# Mutating a minibinder against an antitoxin domain protein

The target was the antitoxin Xre/MbcA/ParS-like toxin-binding domain-containing protein from Sphingomonadales.

Target sequence: MTSQRPDLTSRITPRTAPAGLRTFFNIARCWDLSSEQEAAILGAGSRAELERWRELAGKETGSLPLETVLRIGHILVIFRLINTLLGDPARADAWMRKPNSHPLFGGASAIDTLARGRLDDLLALRRYLTIEAGP

Starting minibinder: MTREERRRRDFLRFLARWGLSSSGDLTPAQRRMASIVFDGLTPAQRDDPGFVVAEFRGLGIEVPPSAYLA

The predicted pose of the binder on its target:
């Protein structure tokens, strides 16, 4: 899998960051994430940076680091996939919270695994769920 | 009308306002995502393309252009 890189000829819409943040924070509420977990998953360098991003979510335009935009995109795909696989919101959310012995998680939950803050864990979970959902 | 019945009515009206009637327009996952968007916006924001179309685009939900272009 290759990382998406910015295309210098592409135009990044100023509405992308606030929309993505609103969607992420709505998902975070579904998964009952703490502020520390939100910061780690988004790649925020401080609690203050996370709080600035919460405020940005209420605006019409703004910007985020490209890696944070990519992390949000992976979370959206993960949320879509687990809800497609399980169908029931309560079961989908519970799956994200339950301890899981699969080597990807090593006994931690999916949420705890993602909250370590590594982009590679986001990518691995997305790939895992993509395979489980099938063609 | 109960609070939950009112919310359900308002959510269905929101979907219709944006050309996303529940039957056949959205998958179950997309419907959950639309519900999350609806619950996270104020009533004024729910009618503002600057919030609605942008947030749906981030989720991969396409709003028909006829709902917000003239």
């Amino acid at each position: 899998m290759t990382s998406q890189r910015p295309d210098l000829t592409s135009r990044i819409t100023p509405r992308t960051a606030p929309a993505g943040l609103r969607t992420f924070f709505n998902i975070a509420r579904c998964w009952d994430l703490s502020s520390e977990q939100e910061a780690a998953i988004l790649g925020a360098g401080s609690r203050a940076e996370l709080e600035r991003w919460r405020e940005l979510a209420g605006k019409e335009t703004g910007s985020l680091p490209l890696e944070t935009v990519l992390r949000i995109g992976h979370i959206l795909v993960i949320f879509r996939l687990i809800n497609t696989l399980l169908g029931d919101p309560a079961r989908a959310d519970a799956w994200m919270r339950k301890p899981n012995s699969h080597p990807l998680f090593g006994g931690a939950s999916a949420i705890d695994t993602l909250a370590r803050g590594r982009l590679d864990d986001l990518l691995a979970l997305r790939r895992y769920l993509t395979i489980e959902a099938g063609p | 009308m109960t609070r939950e019945e009112r919310r359900r009515r308002d959510f269905l009206r929101f979907l219709a306002r944006w050309g996303l009637s529940s039957s056949g327009d959205l998958t179950p996952a997309q419907r959950r995502m639309a519900s999350i968007v609806f619950d996270g916006l104020t009533p004024a924001q729910r009618d503002d393309p600057g919030f609605v179309v942008a947030e749906f685009r981030g989720l991969g939900i396409e709003v028909p252009p006829s709902a917000y272009l003239a």

Every structure and change in binding below was predicted by a model, not measured.

1. R32I, in the binder's second helix, made the modelled interaction far weaker than in the starting design, the first baseline. The arginine had rested against target F79 and P89, hydrogen bonded to N83 and formed a salt bridge with D93. Isoleucine is short, branched and uncharged, so it could supply neither polar link, which probably explained the drop. The mutant could not be placed reliably on the target.

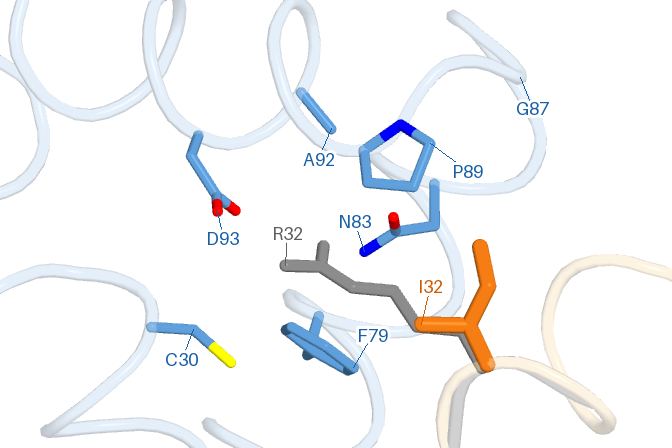
R32I near target F79, N83, P89 and D93, with the old side chain in gray, the new one in orange and target residues in blue. Each close-up shows one of several predicted models, with close polar atoms joined by dashes; only those that persist from model to model count as bonds in the text.

2. With R32H at the same position, predicted affinity was lower than the baseline's. Histidine can form hydrogen bonds, but it is shorter than arginine and mostly neutral, so it was probably ill suited to engaging target N83 and D93 together. Its own contacts remained uncertain, since no dependable binding arrangement emerged.

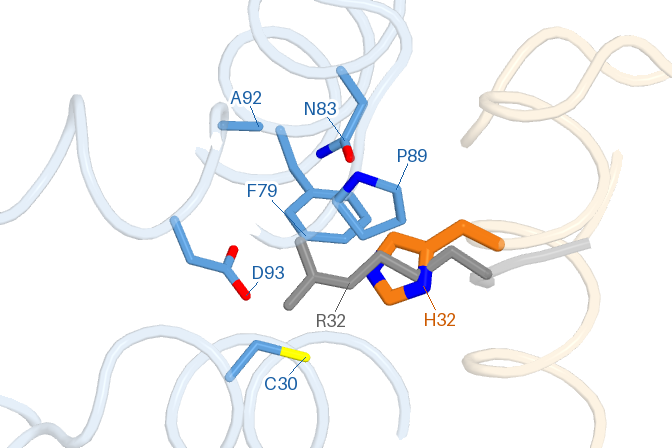
R32H beside target F79, N83, P89 and D93.

3. R32K was expected to hurt binding badly, and it too left the binder's position in doubt. Lysine kept the positive charge, so charge alone seemed insufficient. The site apparently favored arginine's longer reach and flat guanidinium group, which can donate hydrogen bonds in several directions and serve target N83 and D93 at once.

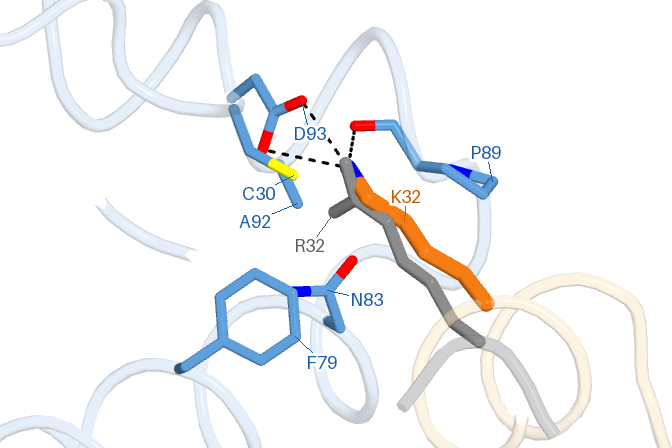
R32K with target F79, N83, A92 and D93 around it.

4. F51V, in the binder's fourth helix, lowered predicted affinity. The phenylalanine ring had lain against target R22, whereas the valine mutant had no trustworthy placement. Valine may have been too small to support this starting arrangement, though that did not establish a need for an aromatic ring.

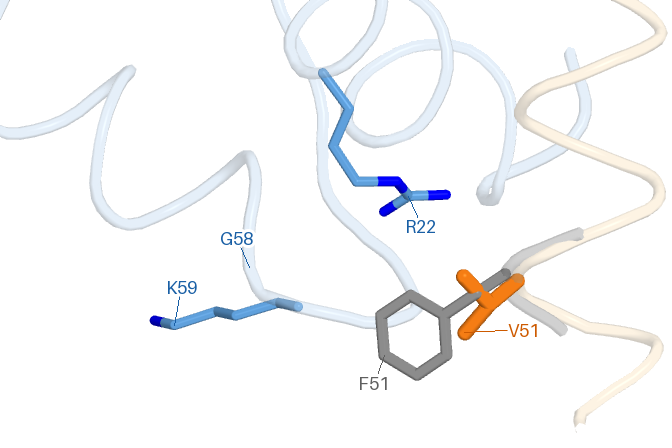
F51V alongside target R22, G58 and K59.

5. The modelled interaction also weakened with L59Y, further along the fourth helix. Leucine had nestled against target T23 and L76. Tyrosine brought a larger, rigid ring and a polar hydroxyl, plausibly a poor match for that patch, but the predicted complex was too uncertain to confirm any crowding.

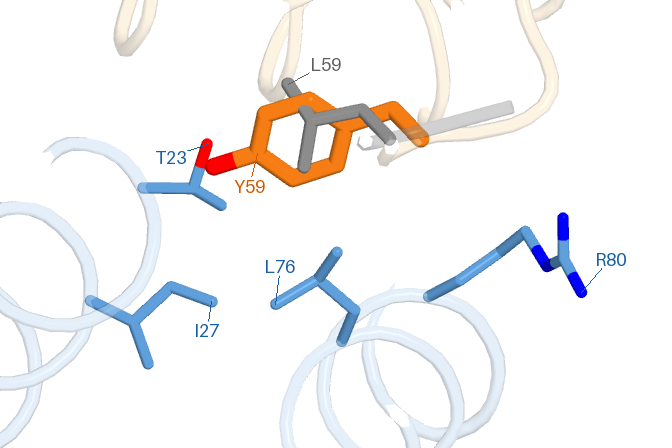
L59Y among target T23, I27, L76 and R80.

6. E55K reversed a charge on the fourth helix, and predicted affinity fell steeply. The glutamate had touched target A19 and formed a salt bridge with R22. Lysine would put a positive charge beside that arginine, so repulsion may have mattered beyond any lost contact. The mutant gave no reliable structure to check this against.

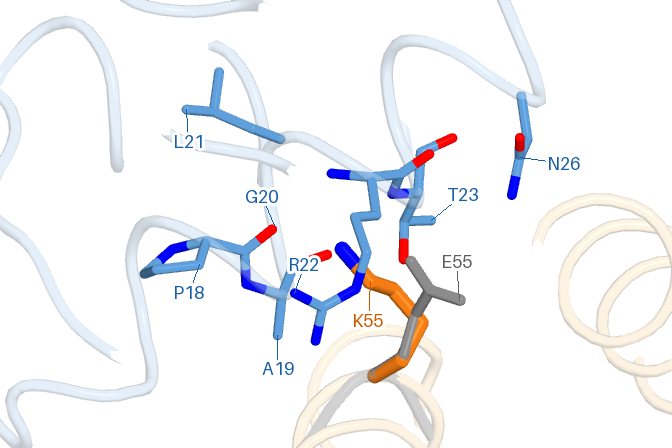
E55K near target A19, G20, R22 and T23.

7. Back on the second helix, R32Y left the modelled interaction much weaker, with no clear docking position. A tyrosine ring might have lain against target F79, but it could not replace the salt bridge to D93. All four substitutions here pointed to a need for arginine's combination of charge, length and hydrogen bonding. The starting design remained the baseline.

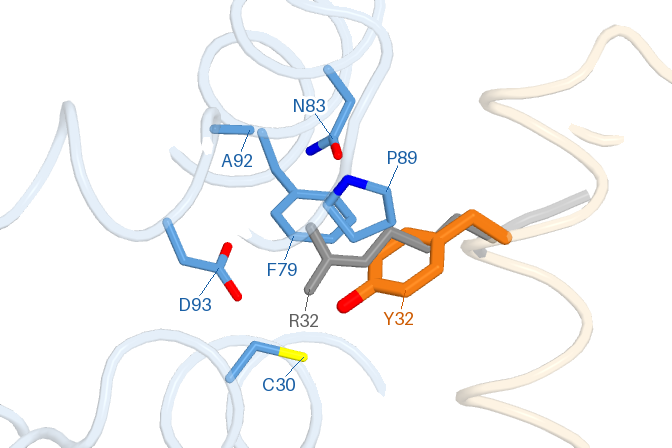
R32Y next to target F79, N83, P89 and D93.

8. G50E, in the fourth helix, raised predicted affinity, and this mutant became the baseline. Glycine, with no side chain, had only grazed target R15, R22 and E60. Glutamate settled against R15 and T16 and made a salt bridge with R15. Giving that loop arginine an acidic partner was the likely benefit, and glutamate's greater tendency to form helices may have contributed.

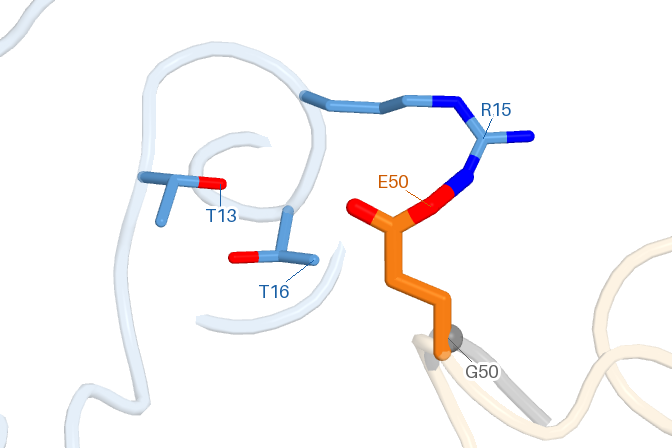
G50E with target T13, R15 and T16.

9. Replacing the new glutamate through E50F was expected to hurt binding. Phenylalanine still leaned on target R15 and T16, but the salt bridge was gone, as was a hydrogen bond from the backbone of binder I36 to target N26. Covering the same surface was apparently worth less without the complementary charge, and E50 stayed.

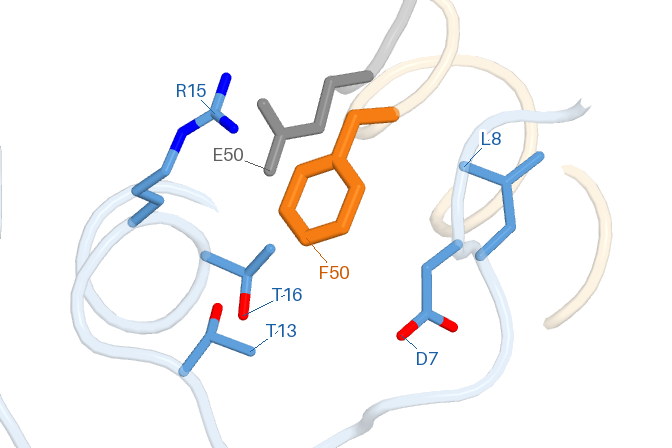
E50F beside target L8, T13, R15 and T16.

10. F51I strengthened the modelled interaction and joined G50E in the baseline. By this stage the phenylalanine lay against target R15, T16 and A19 instead of R22, and isoleucine only brushed those three. Meanwhile binder E55 gained contact with target A19, and binder E50 lost contact with target T16. These changes did not readily explain the gain. A medium-sized hydrophobic residue may have let the helix sit better, but the smaller valine had been tried on a different baseline, so the two were not directly comparable.

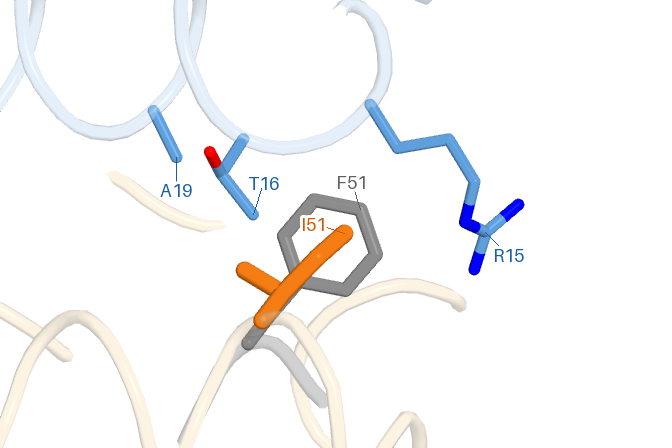
F51I near target R15, T16 and A19.

11. With Q45E, in the binder's third helix, predicted affinity was far higher, and the mutation was carried forward. Glutamine had hydrogen bonded to target R22, and glutamate turned that link into a salt bridge. The two side chains are almost the same size and shape, so the added negative charge was the most likely cause.

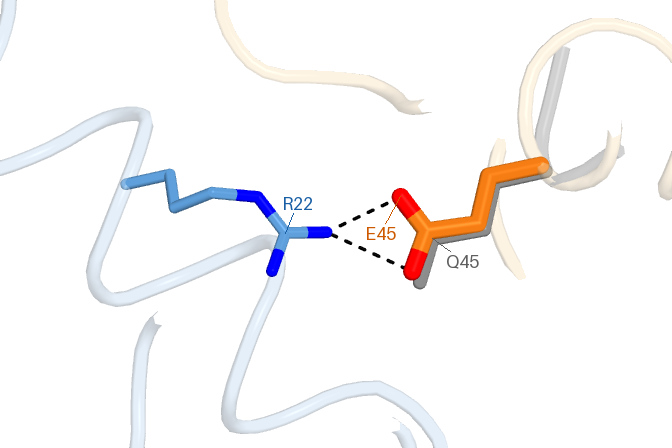
Q45E and target R22.

12. E45W made the modelled interaction far weaker than the new baseline's. Tryptophan spread across target P18, A19, R22, K59 and E60 and hydrogen bonded to E60, but gave up the salt bridge with R22. On this highly charged patch, a broad footprint seemed a poor substitute for a well-placed negative charge.

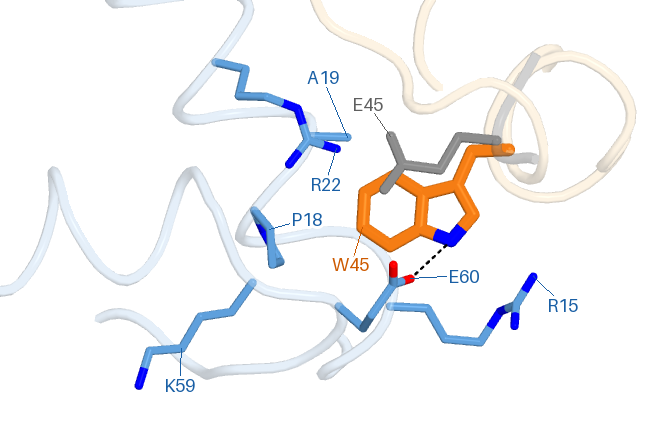
E45W among target P18, A19, R22, K59 and E60.

13. T42S, in the loop between the binder's second and third helices, left predicted affinity about the same. Threonine had only skimmed target R22, and serine made no consistent contact. Removing a methyl group at the edge of the interface apparently mattered little, and the baseline kept T42.

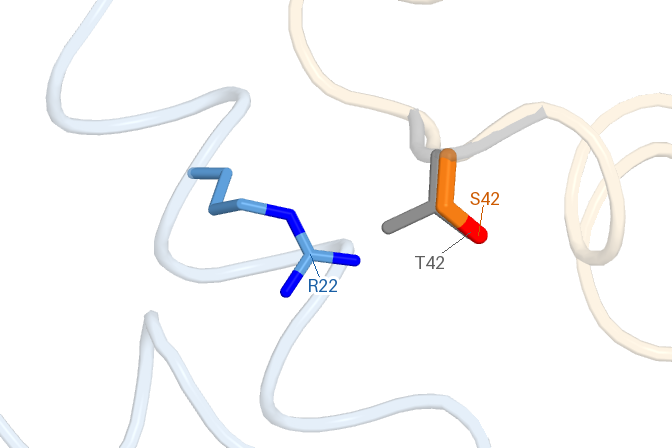
T42S shown with target R22.

14. R57P, in the fourth helix, was expected to hurt binding. Neither residue had much contact with the target: arginine grazed L8 and proline grazed R11. Elsewhere, binder I51 gained contact with target T16 and A19, and the backbone of binder G58 hydrogen bonded to target R80, so the contacts did not account for the decline. Proline lacks the backbone hydrogen that helices rely on and may have distorted this one.

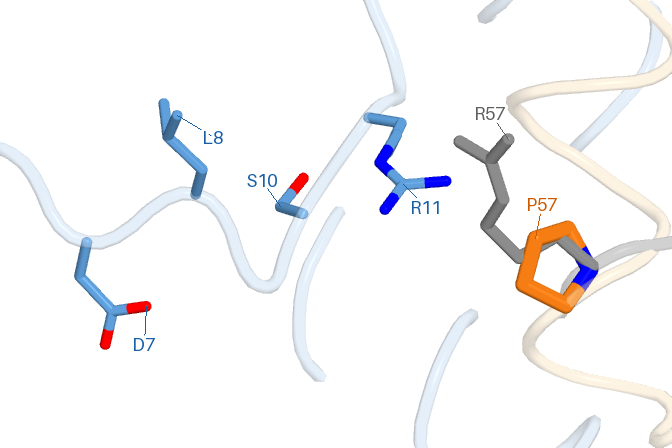
R57P near target D7, L8, S10 and R11.

15. Predicted affinity dropped sharply with E45F. The ring rested against target E60 and the salt bridge to R22 disappeared, while binder I36 gained some contact with target N26. As with tryptophan, an uncharged aromatic residue had replaced the acid, reinforcing the inference that position 45 worked through its charge.

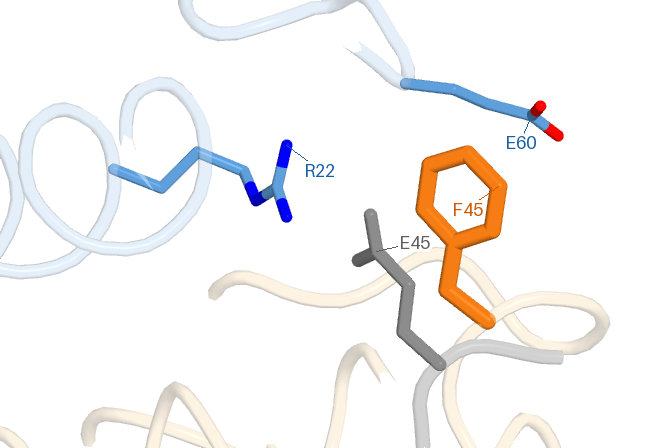
E45F with target R22 and E60.

16. E55A left the modelled interaction essentially unchanged and was not adopted. In this baseline, the glutamate touched target A19 and hydrogen bonded to T23 and the backbone of G20, while alanine held no lasting contact. Binder I36 also traded its backbone hydrogen bond to target N26 for packing against it. With target R22 now paired with binder E45, E55 may have been dispensable. The earlier E55K mutant had differed both in its baseline and in adding a positive charge.

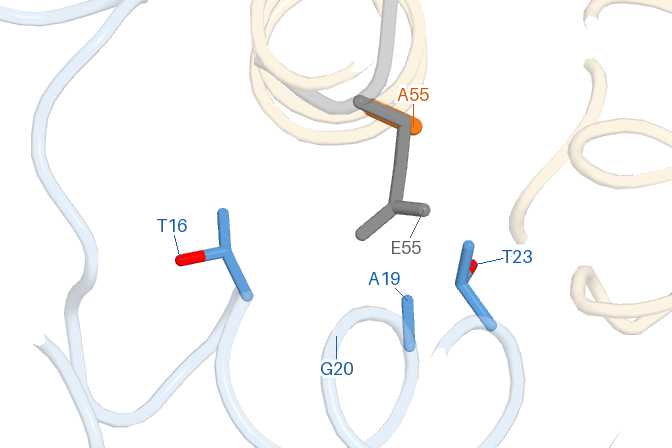
E55A beside target T16, A19, G20 and T23.

The best design in the series combined Q45E, G50E and F51I. Its interface was modelled with confidence, and its predicted affinity was far higher than the starting design's.

Final minibinder: MTREERRRRDFLRFLARWGLSSSGDLTPAQRRMASIVFDGLTPAERDDPEIVVAEFRGLGIEVPPSAYLA

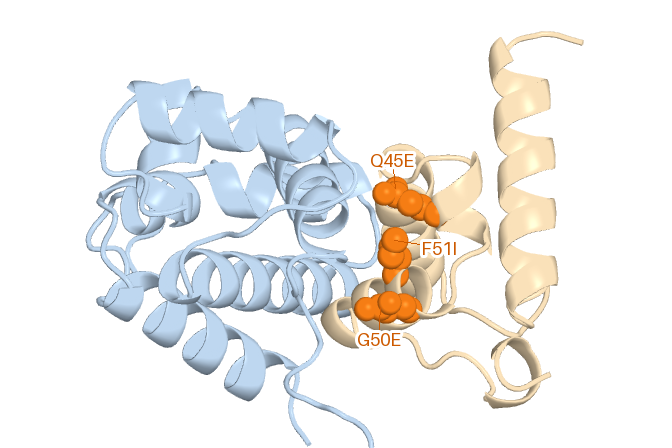
The final complex, with the target in pale blue, the binder in pale orange and the side chains that differ from the start as orange spheres.

Overall, the predictions favored acidic side chains facing the target's R22 and R15. Binder E45 paired with R22, while E50 and the loop residue D48 paired with R15. They also favored arginine specifically at binder position 32, where it linked target N83 and D93 while lying against F79 and P89. Around these charge pairs, binder M33 and I36 covered target F79, although neither was mutated, and binder L59 met target L76. Isoleucine was preferred to phenylalanine at binder position 51 once E50 was present. Serine at position 42 and alanine at position 55 were each tolerated in the best design.

The predictions disfavored replacing binder R32, even with lysine, and putting aromatic rings in place of the acids at 45 and 50 or the leucine at 59. Proline at 57 also weakened modelled binding, as did valine at 51 and lysine at 55 in the starting design. Touching more of the target was no guarantee of higher predicted affinity, and the clearest gain came from matching a target arginine with a glutamate.